# Tuning a nanobody against a HicB-like antitoxin

The target is a bacterial protein containing a HicB-like antitoxin domain.

Target sequence: MIDLPYSLVIEATEDPTFFGFYSPELEGFTGVGHSVEDCLYQARWGMREHVELLRGRSLPVPPESPDPVVTLRNESRPSVA

Starting nanobody, numbered sequentially rather than by an antibody scheme: QVQLVESGGGMVQPGGSLRLSCAASGFTIGDYSISWVRRAPGKGPEWVSTIIWRGGLTYYADSVKGRFTISRDNAKNTLYLQMNSLKPEDTALYYCARSDSNISIGLLAEHWGQGTQVTVSS

This is the structural model for those sequences.
Amino acid sequence: MIDLPYSLVIEATEDPTFFGFYSPELEGFTGVGHSVEDCLYQARWGMREHVELLRGRSLPVPPESPDPVVTLRNESRPSVA
Amino acid sequence: QVQLVESGGGMVQPGGSLRLSCAASGFTIGDYSISWVRRAPGKGPEWVSTIIWRGGLTYYADSVKGRFTISRDNAKNTLYLQMNSLKPEDTALYYCARSDSNISIGLLAEHWGQGTQVTVSS
Repeated sequence: MIDLPYSLVIEATEDPTFFGFYSPELEGFTGVGHSVEDCLYQARWGMREHVELLRGRSLPVPPESPDPVVTLRNESRPSVA
Repeated sequence: QVQLVESGGGMVQPGGSLRLSCAASGFTIGDYSISWVRRAPGKGPEWVSTIIWRGGLTYYADSVKGRFTISRDNAKNTLYLQMNSLKPEDTALYYCARSDSNISIGLLAEHWGQGTQVTVSS
């Protein structure tokens, strides 16, 4: 069972032990992990901390996702224009 | 001692461009995730962009995506924010902020600069 309040995007890099992640619904939430499993672990704790920060500063908290999705994809490389 | 010093702000007309700089000292900029955060008059802080310390991954707020580009120059120990197609709603005091952990919550960064003012008006 995915136990996240918001959707998560995990991005793989050229280094097989280095992943980035962000949430499309929780702006400003970003992080890194060593594996997909590590990213999920970090995001579970990190999203809660982010929400607590927003509440503690009386800033708007985005509504929780009704159907949070975890997406794994390769990092985007900028095209040379 | 960790320091971040922003520069490059100014007054510009809508549609114009500016490049902000954030000079870091006391640490190597490429070892940390660093964010741009802005604060408009009378409003709370708003996250703008983050560059992840490894691999060059970058993330942007929807309001600036496609117009702003975060980058860094490790040789100069400096972070940049290239701002194009500026709008009056981009008017704010812009800060750079360093996160110390694997989680980068831009509004909860541990180290902050004093900010540089960007004013976009006719």

All structures and binding changes described here are computational predictions, not experimental observations.

## 1. What do proline in place of Ile103 and phenylalanine in place of Ile105 do?

Both positions are in the nanobody's CDR3 loop, where Ile103 rests against the target's Phe29, Gln42 and Gly46, and Ile105 against its His50. Computed binding goes up, and the pair becomes part of the baseline, the best design so far.

Both keep their partners, while Pro103 adds target Phe21 and Phe105 adds Phe29. Fuller packing against these aromatic rings probably helps, though neither mutation can be credited alone.

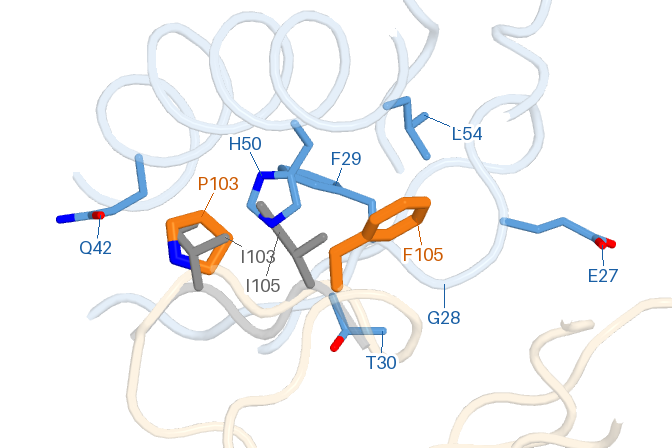
Proline in place of Ile103 and phenylalanine in place of Ile105, with old side chains gray, new ones orange, and target residues including Phe29, Gln42 and His50 blue. Only one of the repeated predictions is pictured each time, with dashes for its possible hydrogen bonds; the text counts only contacts that most of the models share.

## 2. How do leucine in place of Ile52 and serine in place of Gly55 fare?

These CDR2 residues only graze the target, Ile52 at Phe18, Thr30 and Val32, and Gly55 at Phe18 and Glu75. Predicted binding is reduced, so both mutations are dropped.

Leu52 settles against target Gly31 and Val32, and Ser55 against Phe18. However, the nanobody's Arg54 loses its salt bridge to target Asp15, which may outweigh the added packing.

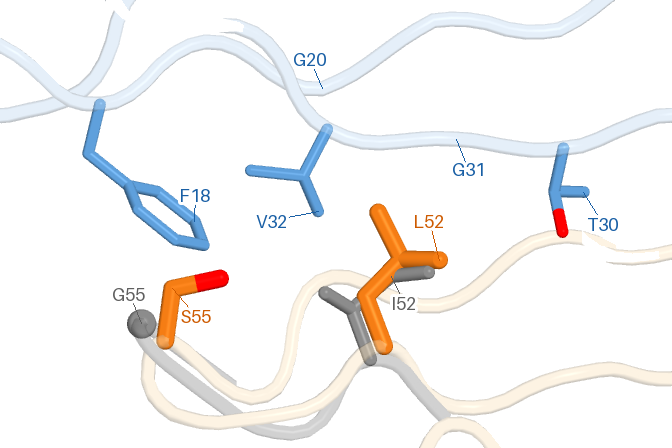
Leucine in place of Ile52 and serine in place of Gly55, with target Phe18, Gly31 and Val32.

## 3. What about arginine in place of Tyr59 and valine in place of Phe105?

Tyr59, in CDR2, hydrogen-bonds to target Glu11 and lies against Tyr22 and Thr30. Phe105 touches target Phe29 and His50. The calculation disfavors the pair, and the baseline stays.

Arg59 still touches Tyr22 and Thr30, but makes no bond to Glu11 and sits near the target's like-charged Arg73. Val105 trades Phe29 for target Leu53. Either change could account for the decline.

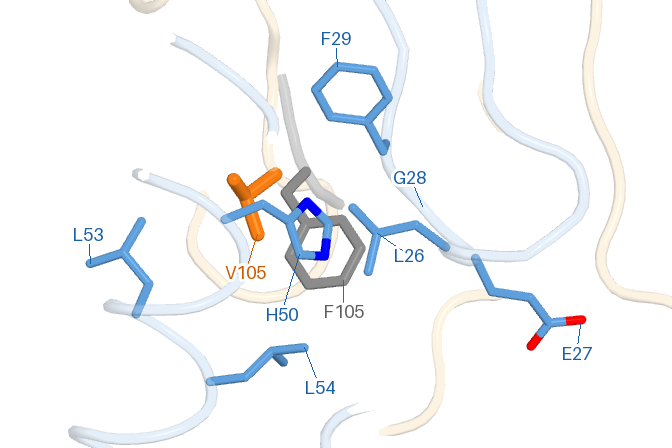
Valine in place of Phe105, with target Phe29, His50 and Leu53.

## 4. What follows from leucine in place of Tyr59 and serine in place of Leu108?

Tyr59 again starts with its bond to target Glu11, while Leu108 in CDR3 leans on target Leu53 and Arg57. Computed binding goes down sharply, and neither mutation is kept.

Leu59 still meets target Tyr22 and Thr30 but has no hydroxyl to offer Glu11, and the short Ser108 reaches only Leu53. Giving up contacts in both loops is the likely cost.

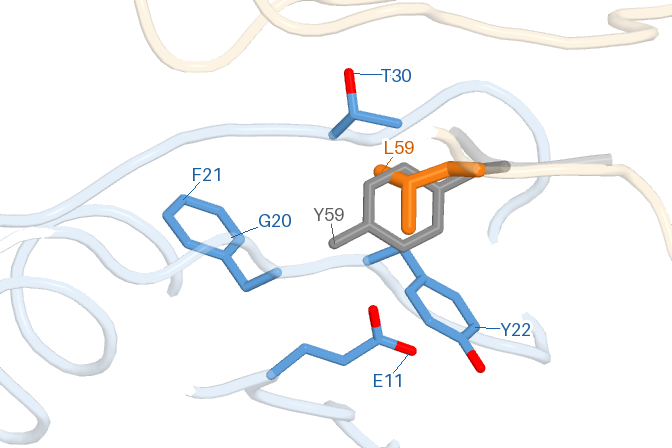
Leucine in place of Tyr59, with target Glu11, Tyr22 and Thr30.

## 5. How do valine in place of Ser104 and aspartate in place of Leu108 compare with the baseline?

Ser104, in CDR3, pairs backbone to backbone with target Thr30, and Leu108 contacts target Leu53 and Arg57. This design is predicted to bind better, and both mutations carry forward.

Val104 preserves the backbone bond, and its branched side chain generally suits strand-like pairing. Asp108 stays against Leu53 and forms a salt bridge with Arg57, which also bonds to the backbone of the nanobody's Leu107. Matching that positive charge plausibly contributes.

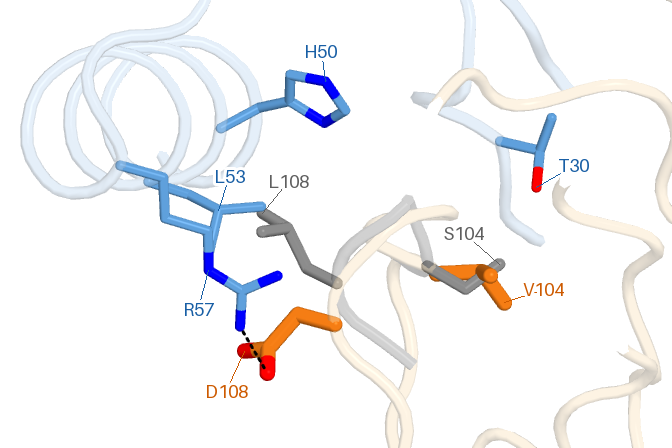
Aspartate in place of Leu108 and valine in place of Ser104, with target Thr30, Leu53 and Arg57.

## 6. What happens with phenylalanine in place of Leu57, arginine in place of Tyr59 and tyrosine in place of Gly106?

In CDR2, Leu57 touches target Thr13 and Glu75, and Tyr59 bonds to Glu11. In CDR3, Gly106 makes a backbone hydrogen bond with target Gly28. Predicted binding is greatly improved, and all three join the baseline.

Phe57 keeps the old contacts and spreads over target Glu11, Phe18, Phe19 and Gly20. Arg59 forms a salt bridge with Glu11 and a hydrogen bond to target Thr30. Tyr106 exchanges the backbone bond for packing against target Gly28 and His50, while neighboring Phe105 lets go of target Phe29.

Broader coverage and a new charge pair probably explain the gain. The same arginine missed Glu11 in round 3, so its value seems to depend on its surroundings.

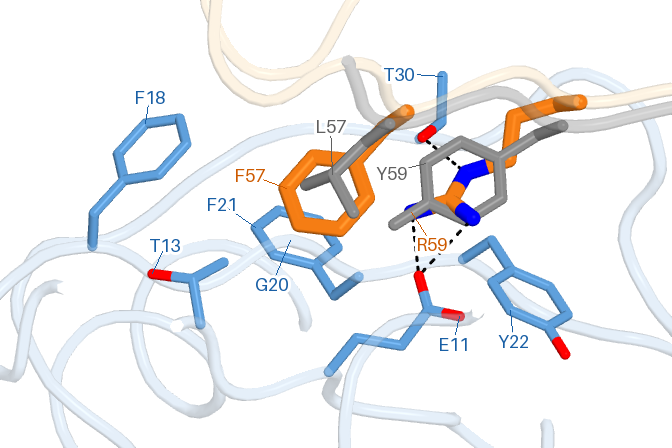
Phenylalanine in place of Leu57 and arginine in place of Tyr59, with target Glu11, Phe18, Tyr22 and Thr30.

## 7. What comes of serine in place of Thr50, asparagine in place of Pro103 and threonine in place of Phe105?

Thr50, in CDR2, touches target Thr30, and Pro103 nestles among target Phe21, Phe29, Gln42 and Trp45. Phe105 now lies along a target helix, at Trp45, Gly46, Glu49, His50 and Leu53. The result is far inferior by the score and is discarded.

Ser50 and Asn103 merely brush Thr30, and Thr105 holds only His50, with a hydrogen bond. The nanobody's Val104 picks up Phe21 and Phe29, but apparently cannot make up for the lost nonpolar packing.

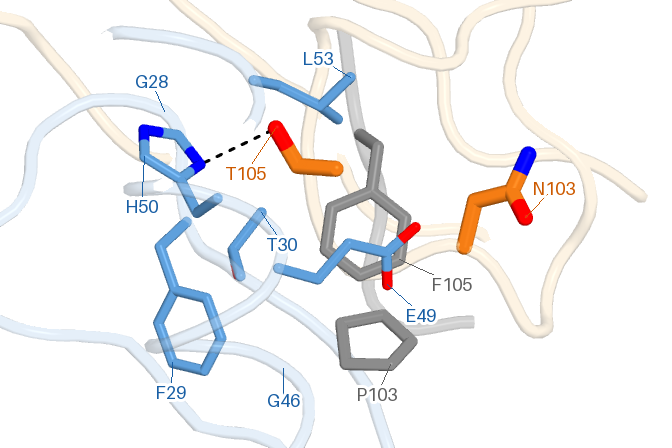
Threonine in place of Phe105 and asparagine in place of Pro103, with target Phe29, Thr30 and His50.

## 8. What do glutamine in place of Val104 and histidine in place of Tyr106 change?

Val104 sits against target Thr30 and pairs with its backbone, while Tyr106 covers target Gly28 and His50. The calculation strongly disfavors the change, leaving the baseline intact.

Both new side chains hydrogen-bond to Thr30, but position 106 loses His50, and the nanobody's Phe57 loses target Thr13 and Phe18. Polar groups must shed water to bond, so the new bonds may repay little of the lost packing.

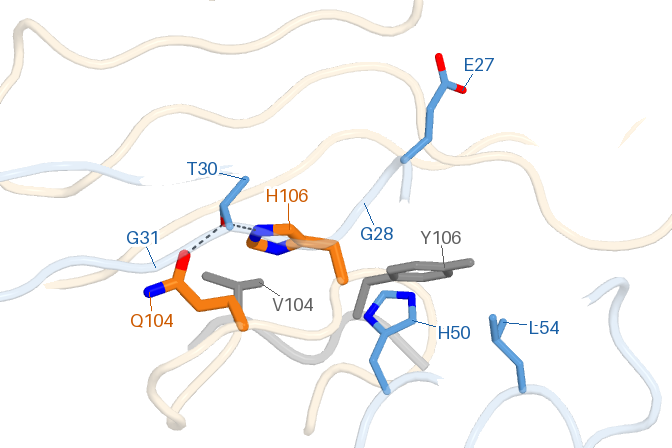
Glutamine in place of Val104 and histidine in place of Tyr106, with target Gly28, Thr30 and His50.

## 9. How do valine in place of Phe57, glutamine in place of Val104 and valine in place of Phe105 fare?

Phe57 covers the target patch around Phe18, Val104 meets Thr30, and Phe105 lines the helix. This design is predicted to bind much worse and is set aside.

Val57 hardly reaches target Glu11 and Glu75, and Val105 retains only Leu53. Gln104 again adds a hydrogen bond to Thr30, probably a poor exchange for two broad aromatic surfaces.

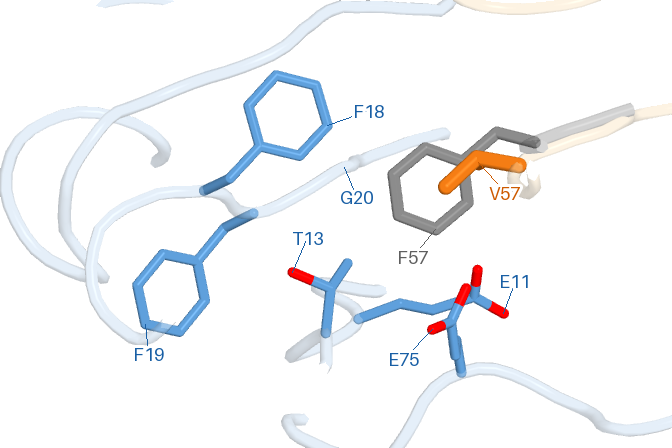
Valine in place of Phe57, with target Glu11, Phe18 and Glu75.

## 10. What about leucine in place of Phe57 and glutamate in place of Phe105?

The same two rings start on the target's Phe18 patch and its helix. Computed binding goes down, so both phenylalanines stay.

Leu57 reaches only target Thr13 and Glu75, as it originally did. Glu105 hydrogen-bonds to target His50 and touches Leu53, leaving the ring's other partners behind. Reduced coverage is again the likely cause.

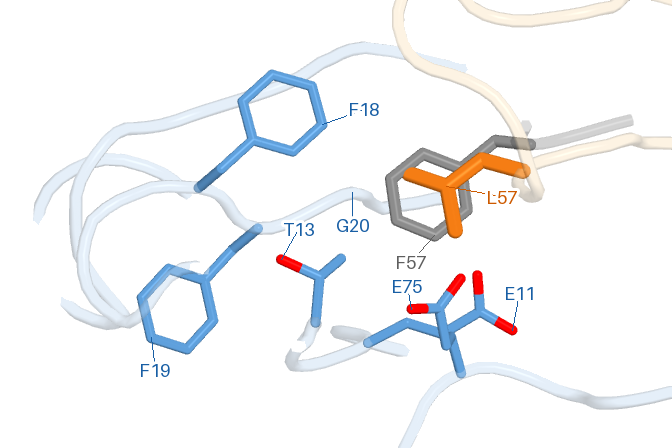
Leucine in place of Phe57, with target Thr13, Phe18 and Glu75.

## 11. What is the effect of serine in place of Arg59 and leucine in place of Phe105?

Arg59 engages target Glu11, Tyr22 and Thr30, while Phe105 spans the helix from Trp45 to Leu53. The pair is inferior by the score and is not adopted.

Ser59 loses the salt bridge and only skims Thr30. Leu105 keeps target Glu49, His50 and Leu53 but misses Trp45 and Gly46. Both side chains appear too small for their sites.

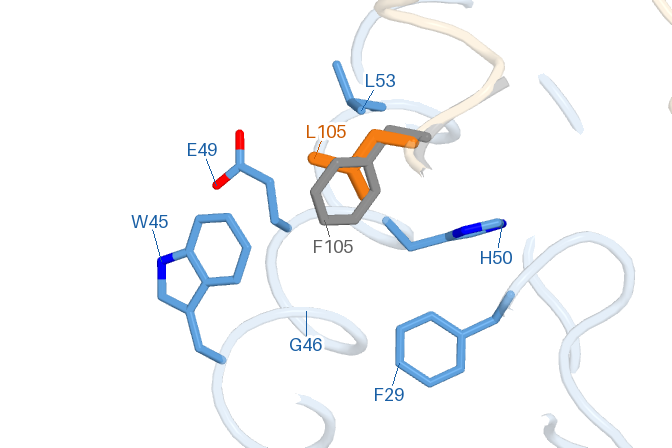
Leucine in place of Phe105, with target Trp45, Glu49, His50 and Leu53.

## 12. What do serine in place of Asn102 and lysine in place of Leu107 do?

In CDR3, Asn102 touches target Val32 and bonds to its backbone. Leu107 sits among the target's Leu53, Leu54, Arg57 and Leu59. Predicted binding is greatly reduced, and the baseline stands.

Ser102 keeps the bond and adds one to target Gln42, but no longer presses against Val32. Lys107 loses Leu54 and the backbone bond to Arg57. A positive charge among leucines and beside an arginine is probably costly.

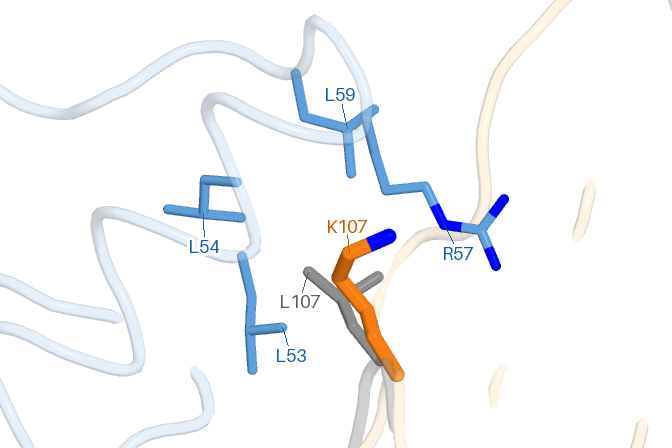
Lysine in place of Leu107, with target Leu53, Leu54, Arg57 and Leu59.

## 13. Where do serine in place of Arg54, proline in place of Phe57 and leucine in place of Asp108 lead?

Arg54, in CDR2, forms a salt bridge with target Asp15 and shares target Phe18 with Phe57. Asp108 touches target Leu53, though its earlier salt bridge is absent from this baseline. Computed binding goes down steeply, and all three are dropped.

Ser54 makes no lasting contact and Pro57 only glances the surface, while Leu108 still meets Leu53. That pattern suggests the damage lies mostly in CDR2.

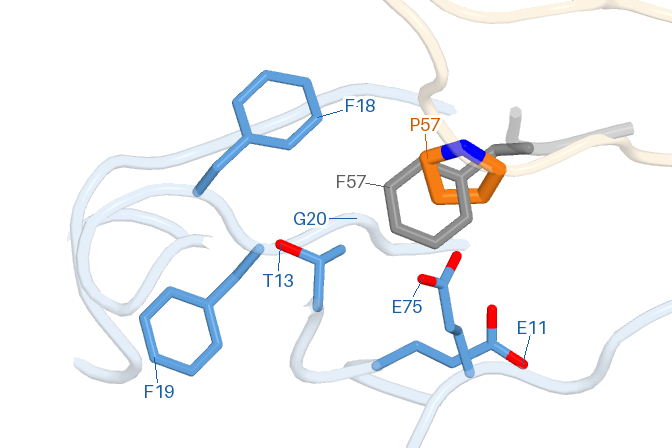
Proline in place of Phe57, with target Glu11, Phe18 and Gly20.

## 14. How do phenylalanine in place of Arg54 and serine in place of Val104 perform?

Arg54 starts on target Asp15 and Phe18, and Val104 on target Thr30. The variant is predicted to bind worse and is not kept.

Phe54 holds on to Phe18 but cannot form a salt bridge. Ser104 retains the backbone bond to Thr30 without valine's packing. Each gives up one interaction, and either loss could matter.

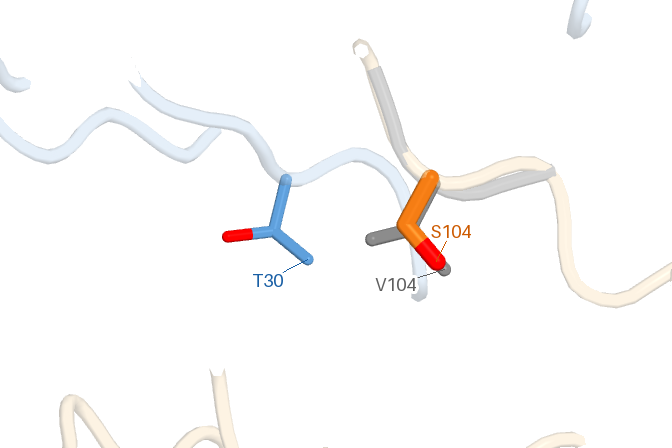
Serine in place of Val104, with target Thr30.

## 15. What about lysine in place of Arg54 and alanine in place of Val104?

The target partners are again Asp15 and Phe18 for Arg54, and Thr30 for Val104. This pair is also disfavored by the calculation, so the baseline remains.

Lys54 touches Phe18 but misses the salt bridge despite its positive charge, suggesting that arginine's reach and shape matter. Ala104, like serine, keeps only the backbone bond.

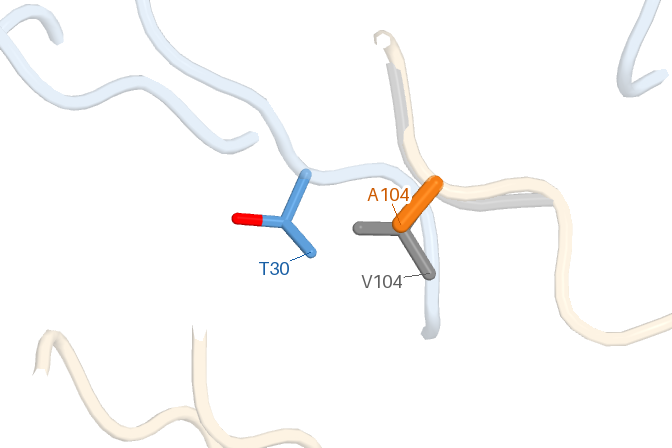
Alanine in place of Val104, with target Thr30.

## 16. What results from tyrosine in place of Arg54, valine in place of Phe57 and alanine in place of Pro103?

Arg54 pairs with target Asp15, Phe57 covers the Phe18 patch, and Pro103 contacts target Phe21, Phe29, Gln42 and Trp45. Predicted binding is reduced, and none carries forward.

Tyr54 hydrogen-bonds to Asp15 and lies against target Thr13 and Phe18, perhaps offsetting some of the loss. Val57 scarcely reaches target Glu75, and Ala103 swaps its aromatic neighbors for a backbone bond to Gln42.

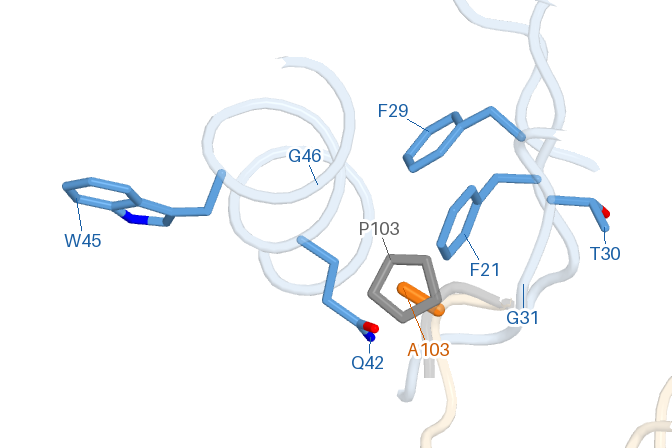
Alanine in place of Pro103, with target Phe21, Phe29, Gln42 and Trp45.

## 17. What happens with tryptophan in place of Asn102 and histidine in place of Phe105?

Asn102 bonds to the backbone of target Val32, and Phe105 rests along the helix. The design is far inferior by the score, and both mutations are discarded.

Trp102 leaves Val32 and only brushes target Gln42. His105 keeps most of the helix contacts and hydrogen-bonds to target Glu49 and His50. The lost Val32 anchor is the more visible explanation, though burying a polar ring could also cost something.

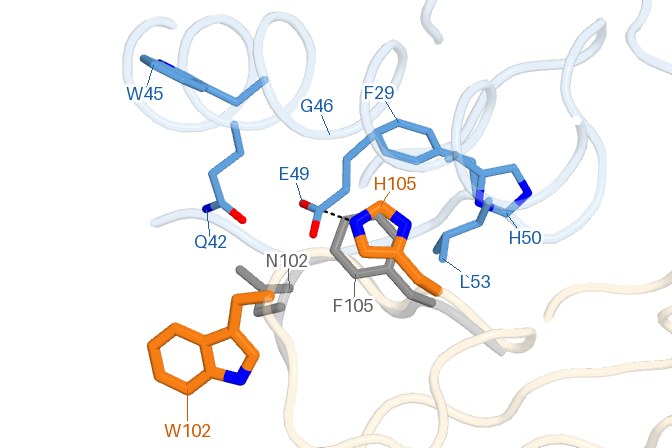
Histidine in place of Phe105 and tryptophan in place of Asn102, with target Gln42, Glu49 and His50.

## What this target wants from a binder

The best design is the one from round 6, which is predicted to bind far better than the start and has a confidently modelled interface. Its new residues are Phe57, Arg59, Pro103, Val104, Phe105, Tyr106 and Asp108.

Final sequence: QVQLVESGGGMVQPGGSLRLSCAASGFTIGDYSISWVRRAPGKGPEWVSTIIWRGGFTRYADSVKGRFTISRDNAKNTLYLQMNSLKPEDTALYYCARSDSNPVFYLDAEHWGQGTQVTVSS

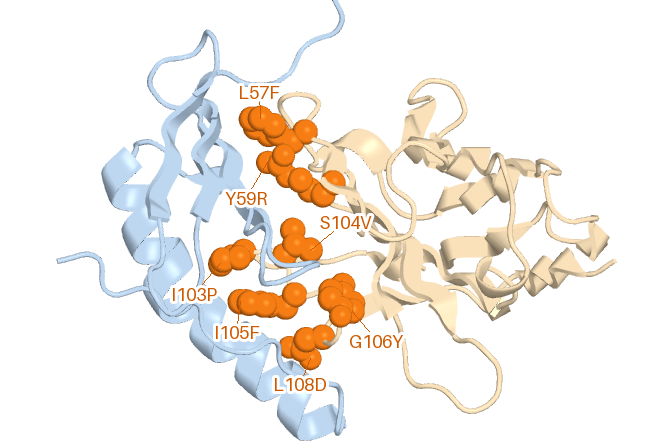
The whole final complex, with the target pale blue, the nanobody pale orange and side chains that differ from the start as orange spheres.

Every round combines mutations, so preferences at single positions are inferences. In CDR2, the predictions favor an aromatic ring at 57 to cover the target's Phe18 patch, flanked by arginines at 54 and 59 that pair with target Asp15 and Glu11.

In CDR3, they favor Asn102 and Val104 bonded to the target backbone at Val32 and Thr30, with compact Pro103 against the target's aromatic cluster. Rings at 105 and 106 cover the surface around target His50, and a nonpolar residue at 107 suits the target's leucines. The case for aspartate at 108 is weaker, since its salt bridge does not persist.

The predictions disfavor designs that shrink the rings at 57 and 105, break the Asp15 salt bridge, or put a positive charge beside target Arg57. They also repeatedly go against trading broad nonpolar packing for extra hydrogen bonds.